Researcher: How does the starting nanobody sit on its target, the anaerobic ribonucleoside-triphosphate reductase-activating protein from Eubacteriales?

Target: MNWAEIKTNDIANGEGVRTSLFVSGCRHHCKNCFNSITWDFGYGNLFTEETMEEIFDSVDHDWINGITLLGGEPFEPENQKVLVPFLVMFREKFPNKNVWCYTGFTFEEILGTTEPKSRAATDISKEMLSLIDVLVDGPFIEDLHSITLKFRGSSNQRIIDIKKTAEQKKIVLYLE

Starting design: EVQLVESGGGLVQAGGSLRLSCVASGITVSRRWMAWYRQPPGNERDWVATILRDHTLYADSVKGRFTVSRDNAKNTLYLQMNSLEPEDTATYYCWDNSTNIWGQGTLVTVSS

Modeller: Every structure and outcome here is predicted, with no binding measurements behind it. Numbering runs sequentially along each chain, without an antibody scheme.

The binder's W33, T50, L52 and L57 cover a largely hydrophobic helical patch that includes target M52, V82, V84, P85 and M89, while framework W47 rests against target K81 and I124. Binder R53 forms salt bridges with target E49 and E53, H55 hydrogen-bonds to target E92, and N97 to the backbone of target F47 and E49. This design is the first incumbent.

Researcher: What is your verdict on T50G with L52F, both in CDR2?

Modeller: Very unfavourable; predicted binding falls sharply, and no reliable pose emerges. Glycine removes the side chain that met target P85, while phenylalanine adds bulk where leucine met E49, M52 and M89. Either mutation could be responsible.

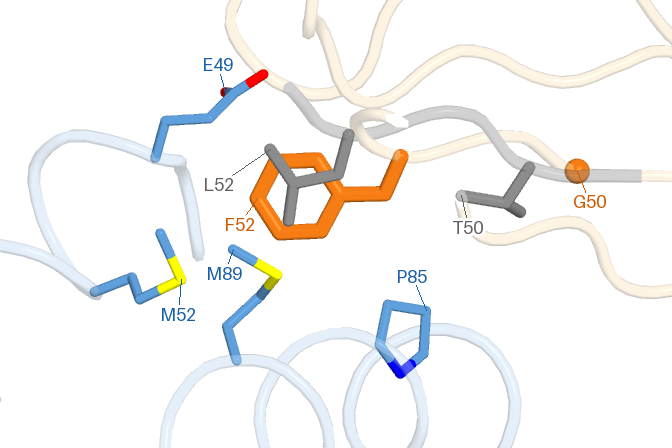
T50G and L52F near target E49, M52, P85 and M89, with old side chains gray, new ones orange and target residues blue. In every panel, a dashed line is a polar contact in that particular model; the text counts only contacts that most of the models share.

Researcher: Does binding survive W33M in CDR1 with R53K?

Modeller: No, it is predicted to weaken greatly, with no dependable placement. Methionine replaces a broad ring lying against target F47, T48, V82 and P85. Lysine keeps the charge but may bridge target E49 and E53 less well than arginine's forked tip.

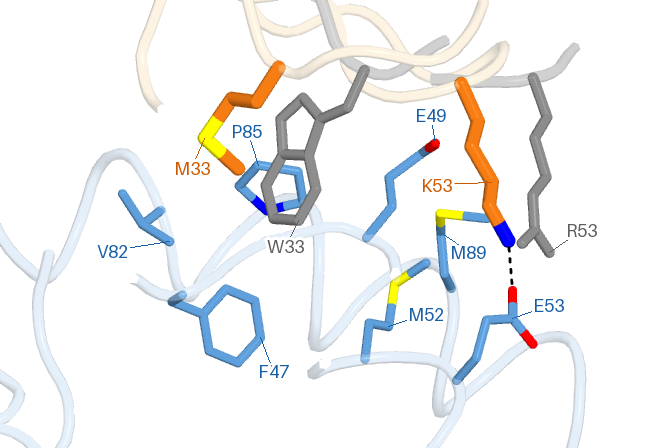
W33M and R53K near target F47, E49, E53, V82 and P85.

Researcher: Is W33M alone a gain-of-affinity mutation?

Modeller: No, it reduces predicted affinity. M33 still touches target V82 but gives up F47, T48 and P85. Its backbone and binder S98 gain hydrogen bonds to target E49, which apparently cannot offset the reduced packing and R53's lost salt bridge to E49.

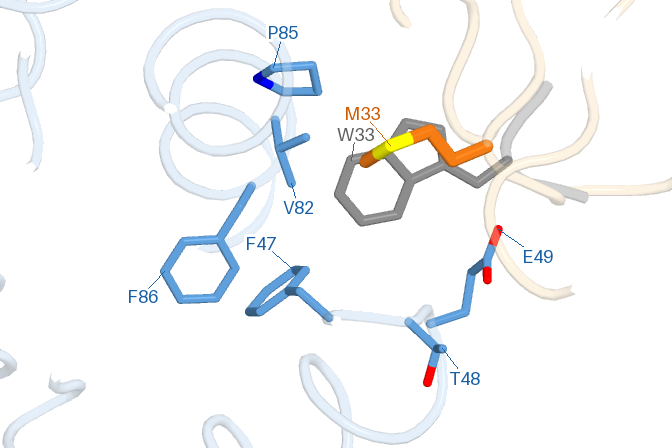
W33M near target F47, T48, E49, V82 and P85.

Researcher: How would you categorise T50Y with R53S?

Modeller: Strongly affinity-reducing in the prediction, and the pose is uncertain. Serine cannot form salt bridges with target E49 and E53, and tyrosine may crowd the spot where threonine met P85.

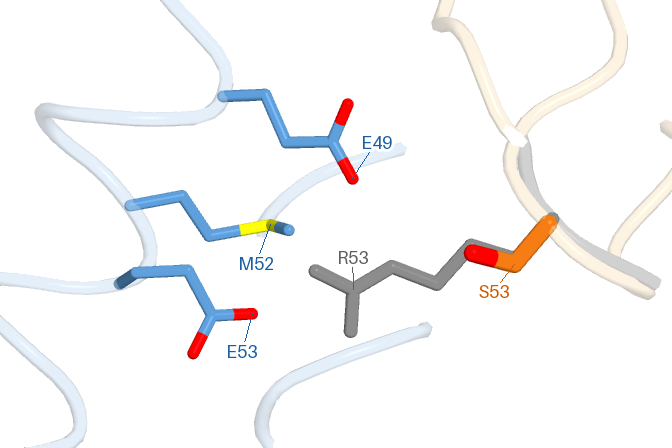
R53S near target E49, M52 and E53, with the variant laid onto the earlier design's pose.

Researcher: What verdict does L52Y with N100Q in CDR3 get?

Modeller: Very unfavourable; predicted binding drops steeply. Tyrosine puts a ring and hydroxyl by target E49, M52 and M89, and glutamine lengthens a residue that only grazed L46. Without a trustworthy pose, the contacts cannot explain the loss.

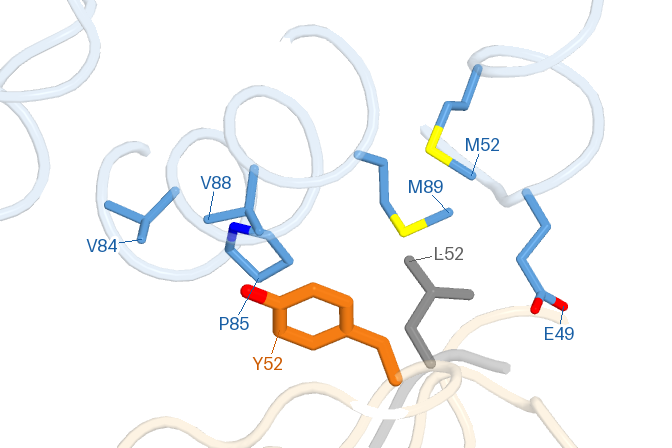
L52Y near target E49, M52, P85 and M89.

Researcher: Does binding hold up under N97T with N100Y?

Modeller: No, it is predicted to weaken greatly, and the variant finds no convincing pose. Shorter threonine may miss the target F47 and E49 backbone that asparagine reached, though the added bulk near L46 could also matter.

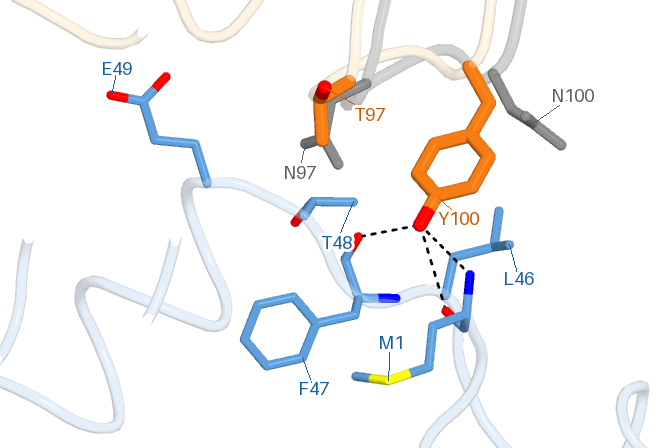
N97T and N100Y near target L46, F47 and E49.

Researcher: Does R32P in CDR1 gain affinity?

Modeller: Yes, predicted affinity improves, making this the incumbent. R32 only brushed target E49, and proline makes no lasting contact. However, binder R31 now forms a salt bridge with E49, and A59 meets target D123. Proline may help indirectly by reshaping the loop.

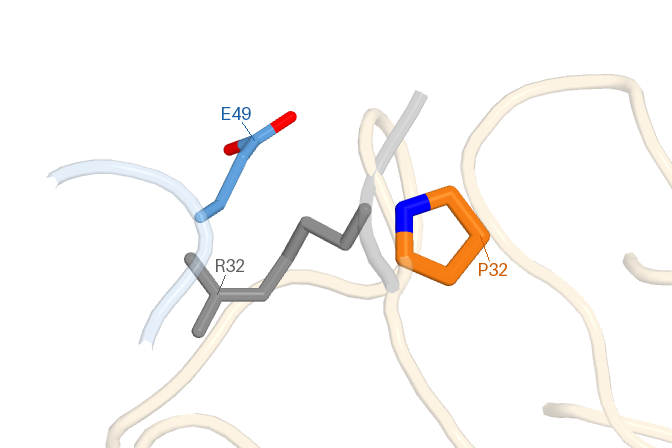
R32P near target E49.

Researcher: Which category fits H55Q with S98I?

Modeller: Strongly affinity-reducing, as modelled, with no settled pose. Histidine lay against target V88 and M89 while hydrogen-bonding to E92, a combination flexible glutamine may not reproduce. Isoleucine also enlarges the small serine beside target T48, so the cause is unresolved.

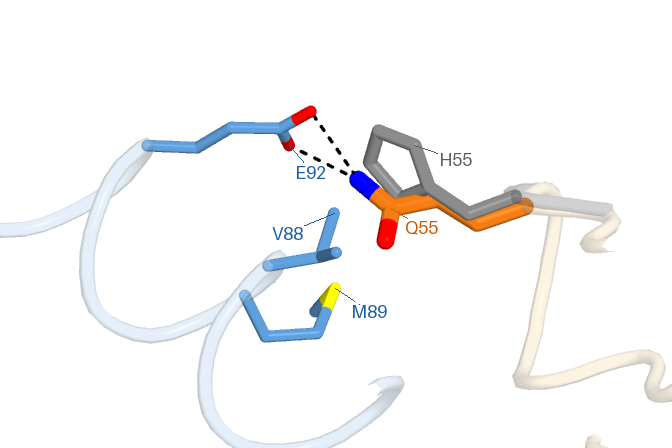
H55Q near target V88, M89 and E92.

Researcher: Your verdict on W33M with L57W?

Modeller: Favourable; predicted binding rises, and both mutations enter the incumbent. M33 keeps only target V82 and P85 from tryptophan's wider footprint. W57 retains leucine's contacts with target V84 and P85, adds V88 and hydrogen-bonds to E127, while binder D60 gains a backbone hydrogen bond to target D123. Since W33M alone hurt earlier, W57 plausibly drives the gain, but it is not tested separately.

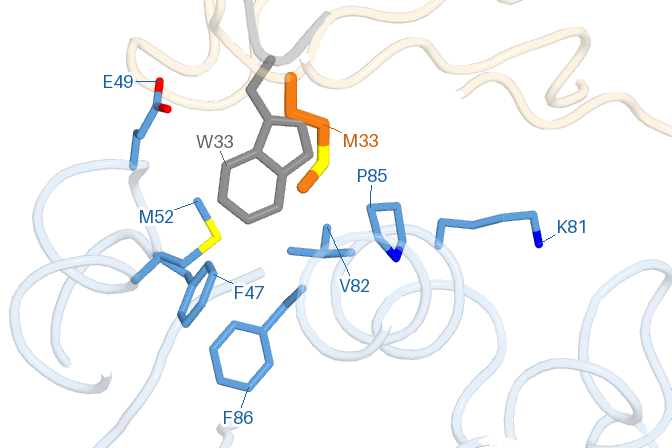
W33M near target F47, E49, M52, V82 and P85.

Researcher: Does binding survive H55Y intact?

Modeller: No, it is predicted to weaken greatly. Tyrosine keeps target V88 and the hydrogen bond to E92 but loses M89, and binder R53 loses its salt bridge to E49. The larger ring may disturb CDR2's fit.

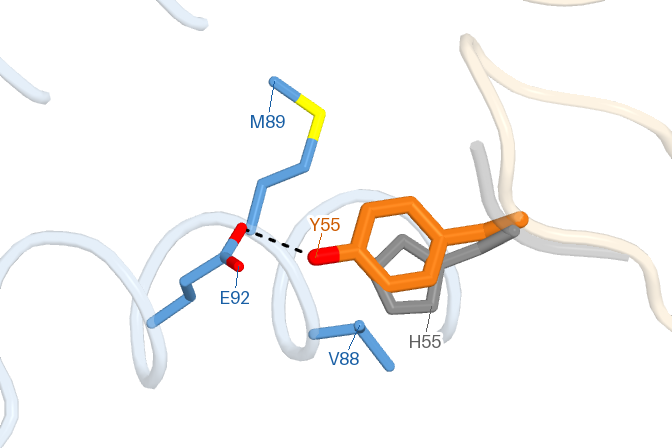
H55Y near target V88, M89 and E92.

Researcher: Is L52I with R53G an affinity gain?

Modeller: No, predicted affinity falls sharply, and the pose shifts. Glycine forfeits the salt bridges to target E49 and E53. Residue 52 moves from target P85 and M89 to T48, E49 and M52, and binder W47 leaves K81 and I124. New contacts elsewhere, including binder Y37 with the target K81 backbone, seem a poor exchange.

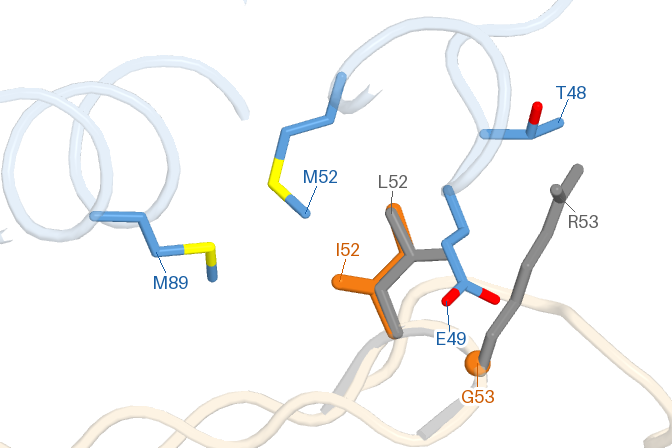
L52I and R53G near target T48, E49, M52 and M89, with the old binder laid onto the new pose.

Researcher: How do you categorise P32R with L52Y?

Modeller: Affinity-enhancing in the prediction, so this becomes the incumbent. The restored R32 holds no stable contact. Y52 keeps target P85 and M89, adds M52 and hydrogen-bonds to E49, suiting a hydrophobic patch with an acidic edge. Binder M33 also reaches M52. L52Y fared badly earlier alongside N100Q, before M33 and W57 were present, so its value may depend on the surrounding residues.

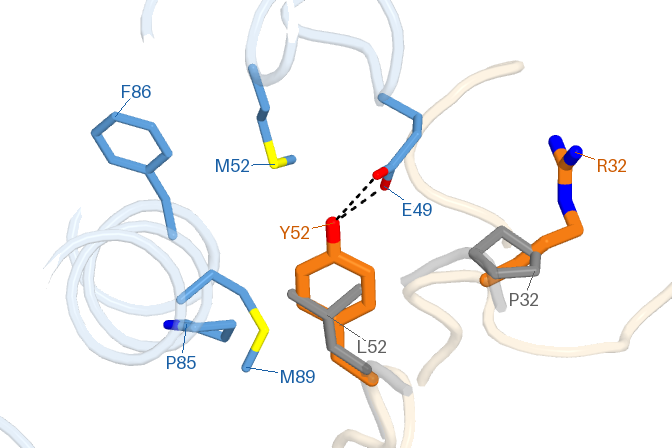
L52Y and P32R near target E49, M52, P85 and M89.

Researcher: What is the verdict on W57L with N97S?

Modeller: Very unfavourable; predicted binding drops steeply, leaving no credible pose. Leucine cannot supply tryptophan's hydrogen bond to target E127, and serine may fall short of the F47 backbone. Their effects cannot be separated.

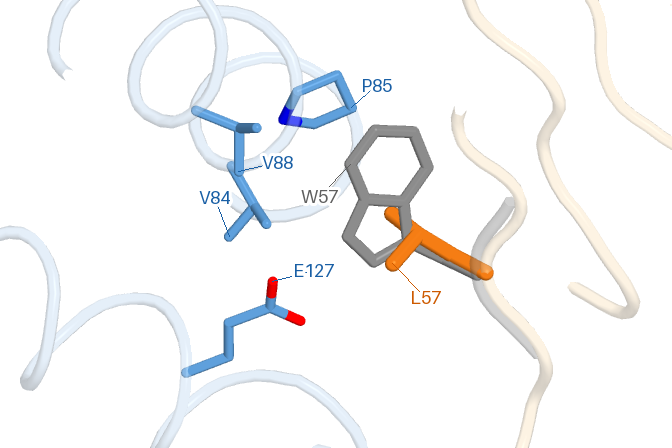
W57L near target V84, P85, V88 and E127, with the variant laid onto the earlier design's pose.

Researcher: Does binding withstand A59S in CDR2 with N100R?

Modeller: No, it is predicted to weaken. Serine, like alanine, just skims target D123. Arginine keeps target L46 and adds hydrogen bonds to N2 and the M1 backbone, so the contacts do not explain the decline.

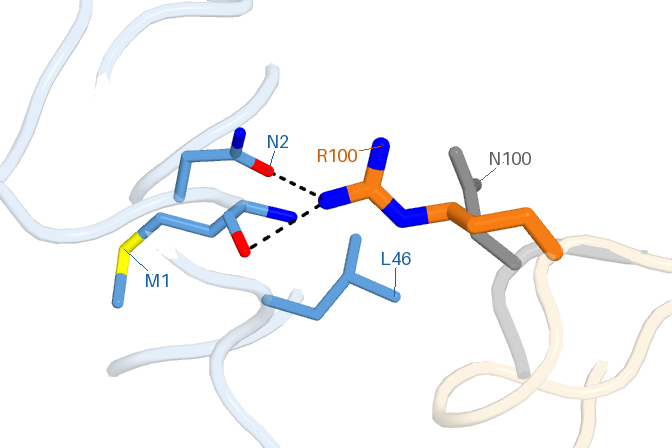
N100R near target M1, N2 and L46.

Researcher: Does Y52H with N97I raise affinity?

Modeller: No, predicted affinity is much lower. Histidine preserves the hydrogen bond to target E49 and most of tyrosine's packing. Isoleucine touches target V82 but loses the hydrogen bond to the F47 backbone, the likelier cost, although neither mutation is isolated.

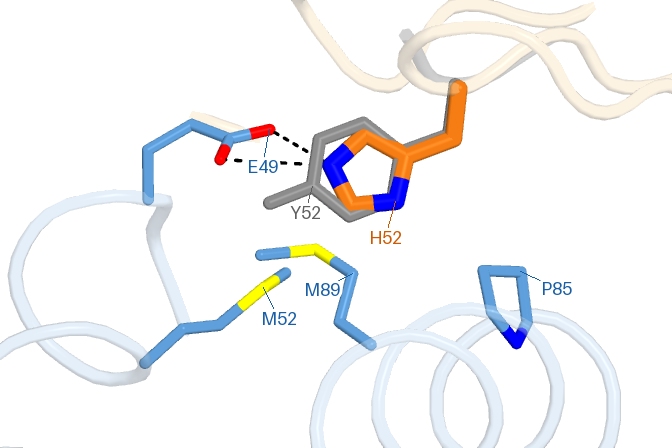
Y52H near target E49, M52, P85 and M89.

Researcher: Which design is best overall?

Modeller: The incumbent carrying W33M, L52Y and L57W. It is predicted to bind far better than the start, with a confidently modelled interface.

Final design: EVQLVESGGGLVQAGGSLRLSCVASGITVSRRMMAWYRQPPGNERDWVATIYRDHTWYADSVKGRFTVSRDNAKNTLYLQMNSLEPEDTATYYCWDNSTNIWGQGTLVTVSS

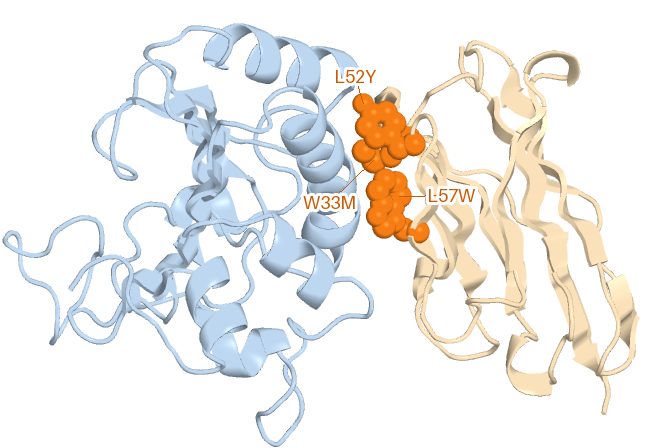
The final complex, with the target pale blue, the binder pale orange and side chains differing from the start as orange spheres.

Researcher: What does this target want from a binder?

Modeller: The predictions favour aromatic side chains that cover its hydrophobic helices and hydrogen-bond to bordering glutamates: binder Y52 to target E49, H55 to E92, and W57 to E127. Binder W47 supports these against target K81 and I124, while M33 is favoured only in combination with W57.

They also favour keeping binder R53 for target E49 and E53, and N97 for the F47 backbone. Every variant replacing either fares far worse, though always with a second mutation. Avoid tyrosine at binder position 55, be wary of changing T50 or N100, and do not assume that extra hydrogen bonds mean better predicted binding.